Client: An arginine on a surface helix dominates this site, with two glutamates close by on the same helix. The target is a glycosyltransferase, and a small three-helix binder is docked against it. These are the sequences.

Target: MPAETPHLHLLAKAPLAGQAKTRLAPLLGLEGAACAHAELVRHCVASACKALPAENVTLWTALDHVHPLFIELREAFGVALSAQPEGDLGARVRYALNSTPGPAMLMGSDCPSITSTLITACAQQLARFDVVLLPAEDGGYGFVGTRQDYPALFEDIPWGTKSVLTITKQRIRQLGLSAAYPETIWDVDRPEDWQRWKSAPISV

Starting binder: MSPAVREVVKRIELAFRLPPREALESLIWLIKQAGDNPEARRVAAEAIREVVRKHAKSLPRHQLREAEELIRQQ

Modelled complex:
């Protein structure tokens, strides 16, 4: 029997000056940082849509659900748009992963190192593993895939700390779940990350 | 027209570029963001009435009920 193609959920803030990528502002200014964020969102959506059919991709919006960027991406790629629910990051991640039937994957919009090839590899791993994670260099992760609903992976997580991945791995072991960690990735958050991306561009 | 109302009108125009279900979701979001600006709420409510009038049979019942409640407050 053919394996189902997992659904991919992308979380993205609207690129509002002063509210997106503000740690890039010393390098780019507040408007420049918002533009940089928009560029990252476009890149990540392009990577998702190169890896998966558009009907398997949902863009989950924050800050401004009807921002022109999101409308543009919906029209250009055919991905579904949904407003992120209320709650902390774990609640929003779990909600998105459970909004579609079958195995599902979720990523942020600030990790250009998550290429279309890597997305495809993660999707393939979900045929064999209960959980797939792409560890981030900062101690968290930028991508998670799950075969079923696993609430303990997302509840009471100290989001934004260097302990997120360690705690999540401990929960996976406690639940007896199988997991794959195909590659360590990095996100664009600070000026050095932006320079890193711009000095060695990553293909979608 | 105030700058706030002008901005809501621009966002309504963007929402109408979406299919009906997504357009209504966006318009519901917009009316909730209008806060205590009665003219902005009125403009968003009229856009919601337009989508509902044209597309009610293709829209989920819970979405229609939410829309009805929001426009009743207009």

What holds the two together at the outset?

Consultant: The arginine is the target's Arg74. The binder's Glu22 forms a salt bridge with it and packs against it, while Leu18 and Pro19, in the loop between the binder's first two helices, lie against it too. On helix 1, binder Arg17 pairs with target Glu75 and packs on Ile71, Leu14 covers Pro68, and Arg11 pairs with Asp64 and packs on Val66. On helix 2, Trp29 covers target Asp64, His65 and Val66, Leu30 adds to Val66, and Glu25 hydrogen-bonds to the backbone of Ala83. All of this, including every verdict on binding below, comes from structure prediction; nothing has been measured.

Client: Start with the loop and helix 2. Binder Pro19 packs on target Arg74, and Leu30 on Val66. Is p.Pro19Met + p.Leu30Met likely to strengthen binding?

Consultant: No, it probably weakens it, and by a lot. The model finds no dependable placement for this mutant, so neither methionine has a contact that can be trusted. One possible reason is that methionine is more flexible than proline or leucine, but the pair can't be separated. The baseline stays as it was.

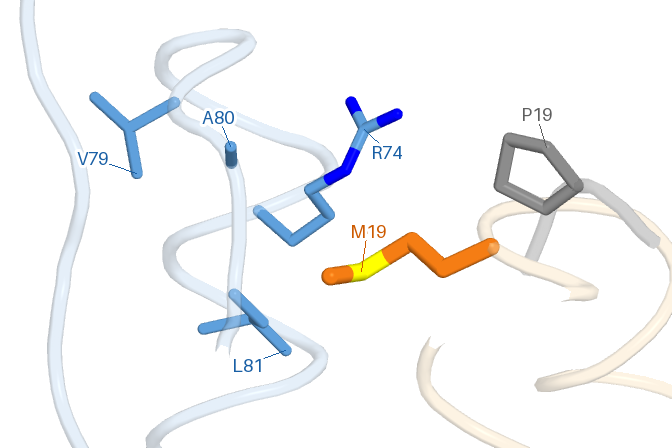
Binder p.Pro19Met in orange over the old gray side chain, laid onto the earlier pose, with target Arg74, Val79, Ala80 and Leu81 in blue. These views use one predicted model apiece and draw its polar contacts as dashes; a bond that most other predictions lack is treated as absent in the text.

Client: Next, two polar residues on helix 2. Ser26 only grazes target His65 and Val66, and Gln33 has no steady contact. Is p.Ser26Ala + p.Gln33Lys an upgrade over the baseline for binding?

Consultant: Yes, it's a predicted upgrade, and it becomes the new baseline. Ala26 grazes the same two target residues, and Lys33 still touches nothing steadily. The contacts therefore don't explain the gain.

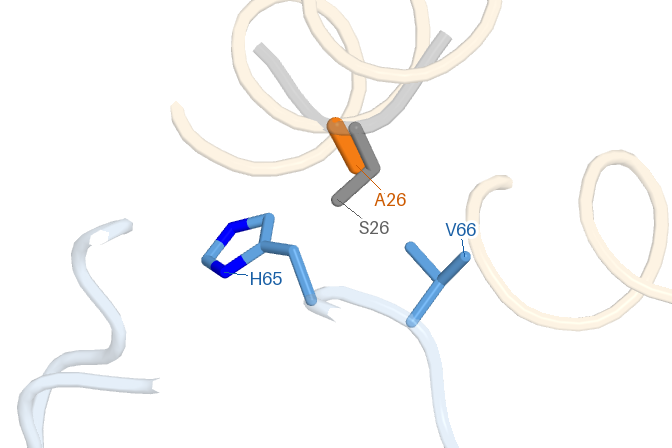
Binder p.Ser26Ala beside target His65 and Val66.

Client: Now helix 1. Leu14 packs on target Pro68, and its neighbour Ala15 brushes Val66. Does p.Leu14Ser + p.Ala15Glu improve predicted binding, or is it a liability?

Consultant: It's a serious liability in the prediction, so the baseline holds. The binder loses its well-defined position on the target. Serine is small and polar where leucine was greasy, and glutamate brings charge towards a valine; either or both could plausibly hurt.

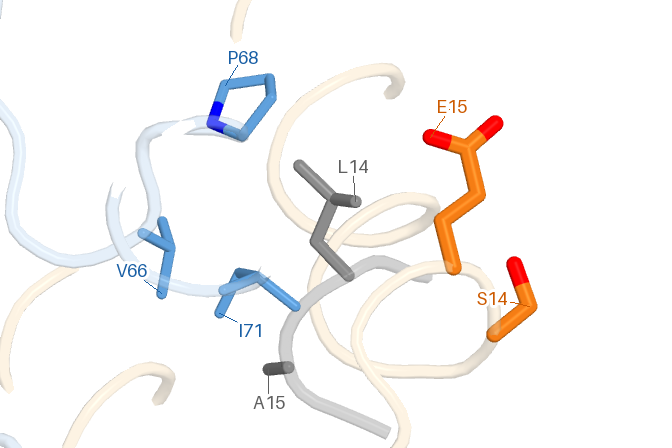
Binder p.Leu14Ser and p.Ala15Glu laid onto the earlier pose, with target Val66, Pro68 and Ile71.

Client: Binder Arg17 packs on target Ile71 and pairs with Glu75, while Leu30 packs on Val66. Is p.Arg17Trp + p.Leu30Asp expected to increase the affinity of the binder for the target?

Consultant: No; a large decrease is expected, and the baseline is unchanged. No trustworthy arrangement of the complex emerges. Tryptophan is bulky but can't replace arginine's charge opposite Glu75, and aspartate puts a charge where leucine met valine. Which substitution matters more is unknown.

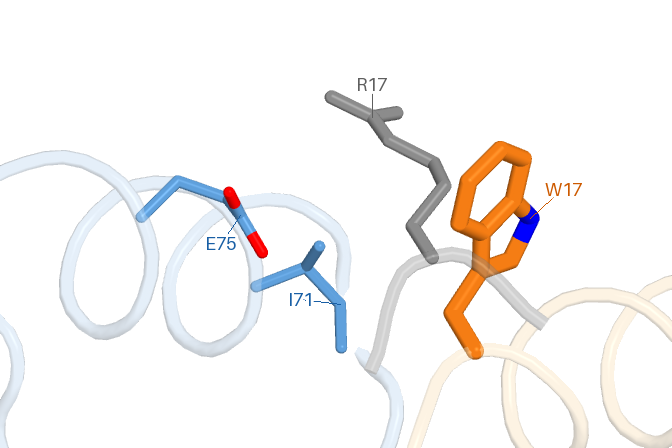
Binder p.Arg17Trp beside target Ile71 and Glu75.

Client: Back up helix 1, Val8 has no steady contact, whereas Arg11 pairs with target Asp64 and packs on Val66. Is it correct to say that the p.Val8Ile + p.Arg11Lys mutant outperforms the baseline in predicted binding?

Consultant: Correct; it outperforms the baseline and replaces it. Lys11 keeps both the salt bridge to Asp64 and the packing on Val66, as its positive charge would allow. Ile8 still has no steady contact, and binder Trp29 no longer packs on Val66, though it keeps Asp64 and His65. The contacts show what is preserved, not where the gain comes from.

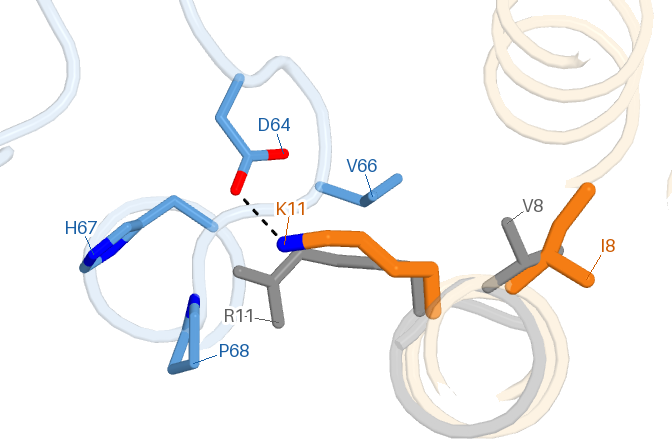
Binder p.Arg11Lys and p.Val8Ile near target Asp64, Val66, His67 and Pro68.

Client: What about residues away from the target? Ile28 on helix 2 and Ala44 on helix 3 both lack steady contacts. Is p.Ile28Leu + p.Ala44Val likely to strengthen binding?

Consultant: No, it's probably neutral, so the baseline is kept. Neither new side chain reaches the target steadily. The mutant does lose a hydrogen bond from binder Glu22 to the backbone of target Leu81, apparently at little cost. Swapping one greasy residue for another of similar size, off the interface, could well change little.

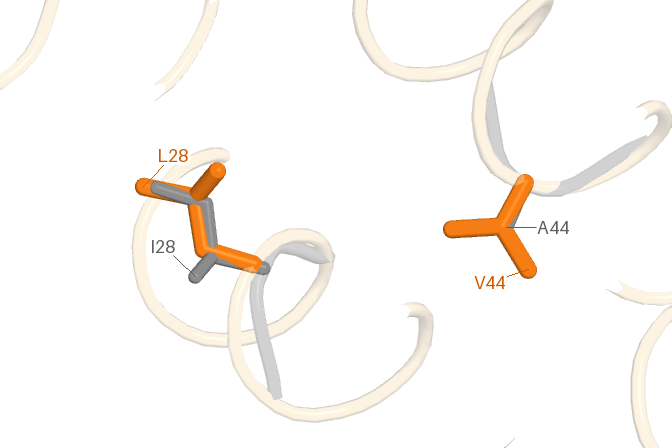
Binder p.Ile28Leu and p.Ala44Val, with no target residue close enough to be drawn.

Client: Take the end of helix 1 and the loop together. Arg17 packs on target Ile71 and pairs with Glu75; Leu18 packs on Ile71 and Arg74. Is p.Arg17Ile + p.Leu18Phe an upgrade over the baseline for binding?

Consultant: No, it's a steep predicted downgrade, and the baseline stands. The predicted complex loses its definition. Isoleucine can't offer the positive charge that Glu75 was paired with, which is a likely contributor, and phenylalanine is bulkier than leucine. The two effects remain tangled.

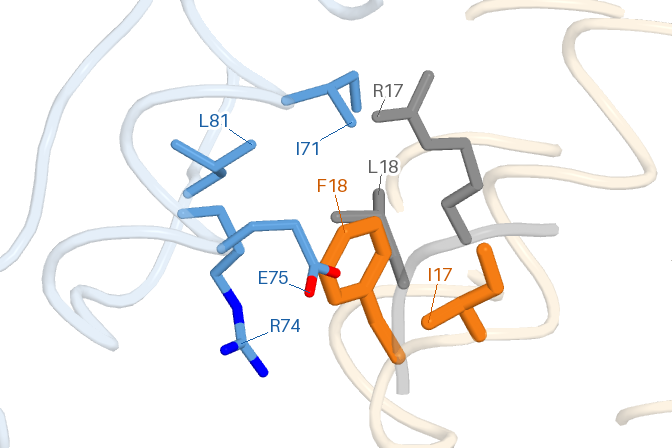
Binder p.Leu18Phe and p.Arg17Ile near target Ile71, Arg74, Glu75 and Leu81.

Client: On helix 2, Ala23 has no steady contact, but Glu25 hydrogen-bonds to the backbone of target Ala83. Does p.Ala23Arg + p.Glu25Asn improve predicted binding, or is it a liability?

Consultant: It improves predicted binding, and this mutant is the new baseline. Yet Arg23 finds no steady partner, Asn25 loses the bond to Ala83, and binder Glu22 loses its bond to the backbone of target Leu81. The contacts don't account for the improvement; they suggest only that those two hydrogen bonds are dispensable here.

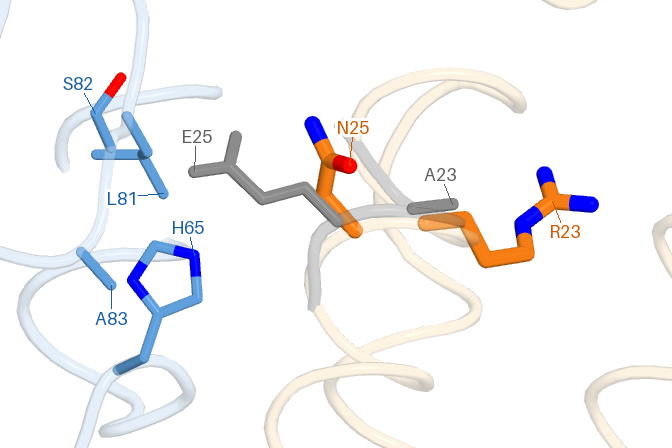
Binder p.Glu25Asn and p.Ala23Arg near target His65, Leu81, Ser82 and Ala83.

Client: Return to Arg74 itself. Binder Glu22 packs on it and pairs with it, and Leu14 still covers target Pro68. Is p.Leu14Phe + p.Glu22Arg expected to increase the affinity of the binder for the target?

Consultant: No; a large decrease is expected, and the baseline remains. The modelled pose can't be relied on. Reversing the charge at position 22 would set arginine against arginine, a probable source of repulsion, though Phe14 may also contribute.

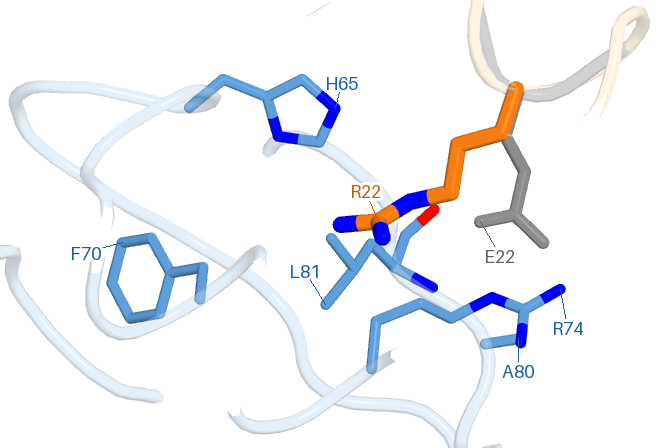
Binder p.Glu22Arg laid onto the earlier pose, with target His65, Phe70, Arg74, Ala80 and Leu81.

Client: Suppose the side chains shrink instead. Leu18 packs on target Ile71 and Arg74, and Glu22 packs on and pairs with Arg74. Is it correct to say that the p.Leu18Val + p.Glu22Gly mutant outperforms the baseline in predicted binding?

Consultant: Incorrect; it falls far short, and the baseline carries on. Confidence in the docked arrangement disappears. Glycine has no side chain to answer Arg74's charge, and valine offers less greasy surface than leucine, so a loss from either is plausible.

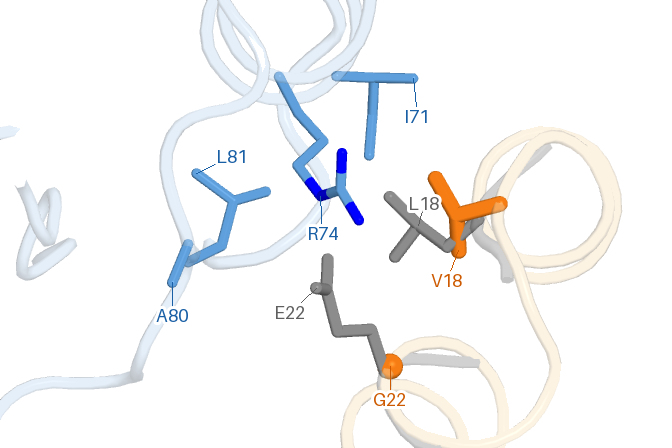
Binder p.Leu18Val and p.Glu22Gly laid onto the earlier pose, with target Ile71, Arg74, Ala80 and Leu81.

Client: Now aromatics. Leu14 packs on target Pro68, and Pro19 on Arg74. Is p.Leu14Tyr + p.Pro19Phe likely to strengthen binding?

Consultant: No, it probably weakens it severely, leaving the baseline in place. Tyr14 still packs on Pro68, but Phe19 merely skims Arg74. That lost packing may matter, although it seems a thin explanation for so large a drop.

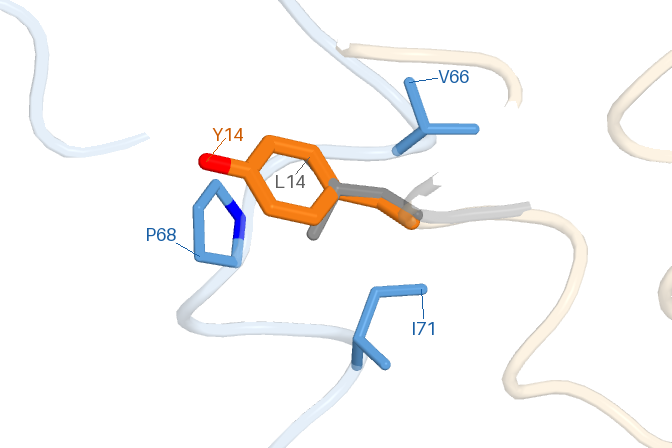
Binder p.Leu14Tyr beside target Val66, Pro68 and Ile71.

Client: Arg17 packs on target Ile71 and pairs with Glu75; Pro19 packs on Arg74. Is p.Arg17Tyr + p.Pro19Arg an upgrade over the baseline for binding?

Consultant: No, it's a marked predicted downgrade, and the baseline persists. Tyr17 keeps Ile71 but loses the salt bridge to Glu75. Arg19 still packs on Arg74, now with like charges close together. Binder Leu18 lets go of Ile71, and Glu22 shifts its packing from Arg74 to Leu81, where it also bonds to the backbone. The lost charge pair and the new repulsion probably outweigh those gains.

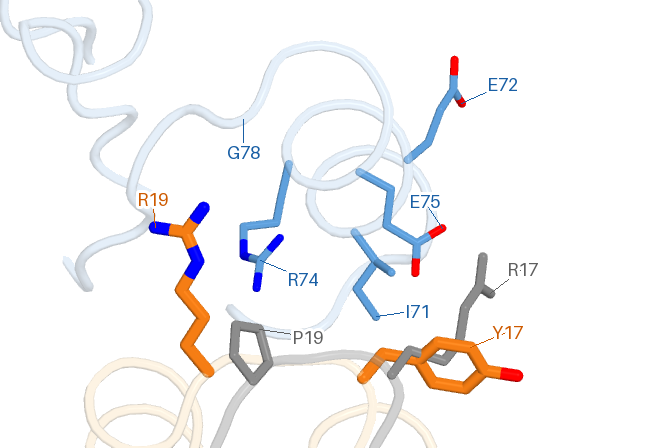
Binder p.Arg17Tyr and p.Pro19Arg near target Ile71, Glu72, Arg74, Glu75 and Gly78.

Client: Keep that tyrosine but make a gentler change at Leu14, which covers target Pro68; Arg17 again starts with Ile71 and Glu75. Does p.Leu14Ile + p.Arg17Tyr improve predicted binding, or is it a liability?

Consultant: It's a heavy predicted liability, so the baseline is retained. This time no credible pose survives. Isoleucine is as greasy as leucine, so the missing charge at position 17 is a reasonable suspect, but the pairing leaves that unproven.

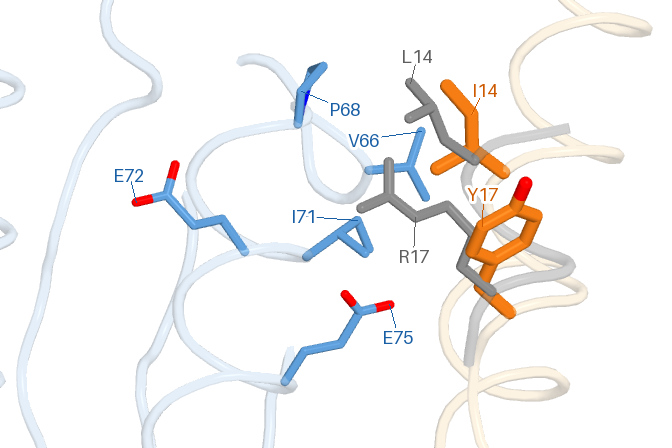
Binder p.Leu14Ile and p.Arg17Tyr near target Val66, Pro68, Ile71, Glu72 and Glu75.

Client: What if polarity stays but charge goes? Arg17 pairs with target Glu75 and packs on Ile71; Glu22 pairs with and packs on Arg74. Is p.Arg17Asn + p.Glu22Gln expected to increase the affinity of the binder for the target?

Consultant: No; a large decrease is expected, with the baseline unaltered. The binder's placement becomes uncertain. Both replacements are polar but neutral, so neither can form the salt bridge its predecessor made, which probably matters.

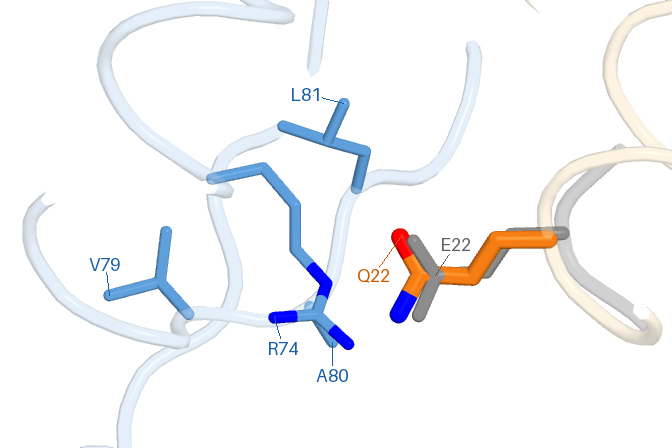
Binder p.Glu22Gln beside target Arg74, Val79, Ala80 and Leu81.

Client: And the tryptophan? Trp29 packs on target Asp64 and His65, while Leu30 by now only skims Val66. Is it correct to say that the p.Trp29Thr + p.Leu30Tyr mutant outperforms the baseline in predicted binding?

Consultant: Incorrect; it underperforms badly, and the baseline is kept. The prediction no longer fixes the binder on the site. Threonine lacks tryptophan's broad aromatic surface, a likely loss, though Tyr30 can't be cleared.

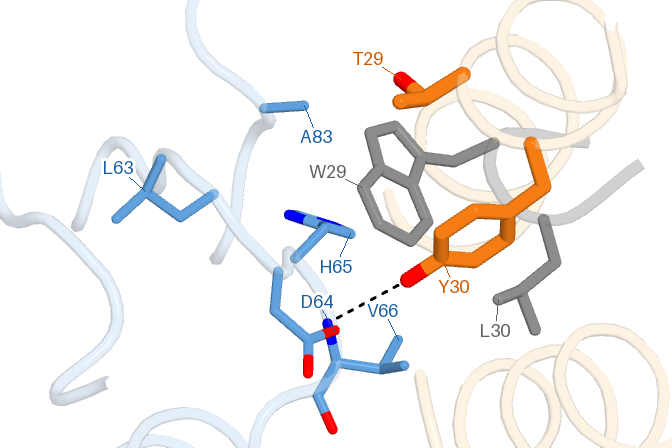
Binder p.Trp29Thr and p.Leu30Tyr near target Leu63, Asp64, His65, Val66 and Ala83.

Client: Which design is the best overall, then?

Consultant: The one carrying p.Val8Ile + p.Arg11Lys + p.Ala23Arg + p.Glu25Asn + p.Ser26Ala + p.Gln33Lys, predicted to be far better than the start.

Final binder: MSPAVREIVKKIELAFRLPPRERLNALIWLIKKAGDNPEARRVAAEAIREVVRKHAKSLPRHQLREAEELIRQQ

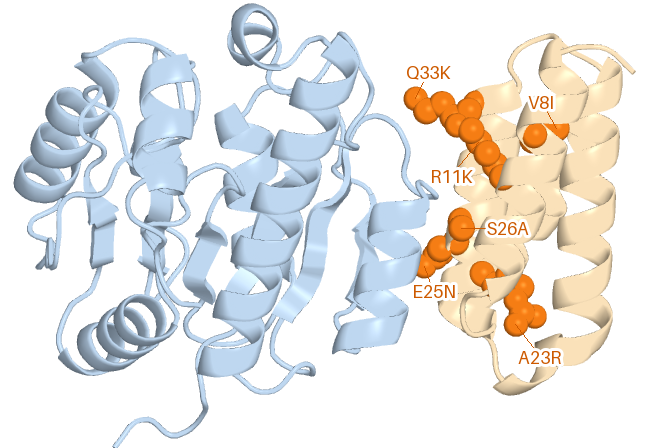
The whole final complex, target pale blue and binder pale orange, with side chains that differ from the start as orange spheres.

Client: What does this target want from a binder?

Consultant: The predictions favor opposite charges at three places: a positive residue at binder position 11 for Asp64, where lysine serves as well as arginine; arginine at 17 for Glu75 and Ile71; and glutamate at 22 for Arg74. At 17, tryptophan, isoleucine, tyrosine and asparagine all come with large losses, as do arginine, glycine and glutamine at 22.

Between those charges, they favor leucine at 14 against Pro68, leucine at 18 against Ile71 and Arg74, and proline at 19 against Arg74. Tryptophan at 29 suits Asp64 and His65. Leucine at 30 is also worth keeping, even though its contact becomes slight.

What to avoid is losing or reversing the charges at 17 and 22, or placing another positive residue beside Arg74. Safer ground for change lies at 8, 23, 25, 26 and 33, where the improved mutants differ without gaining steady contacts. One doubt runs through all of this: every mutant joins two substitutions, so no single position's effect is isolated.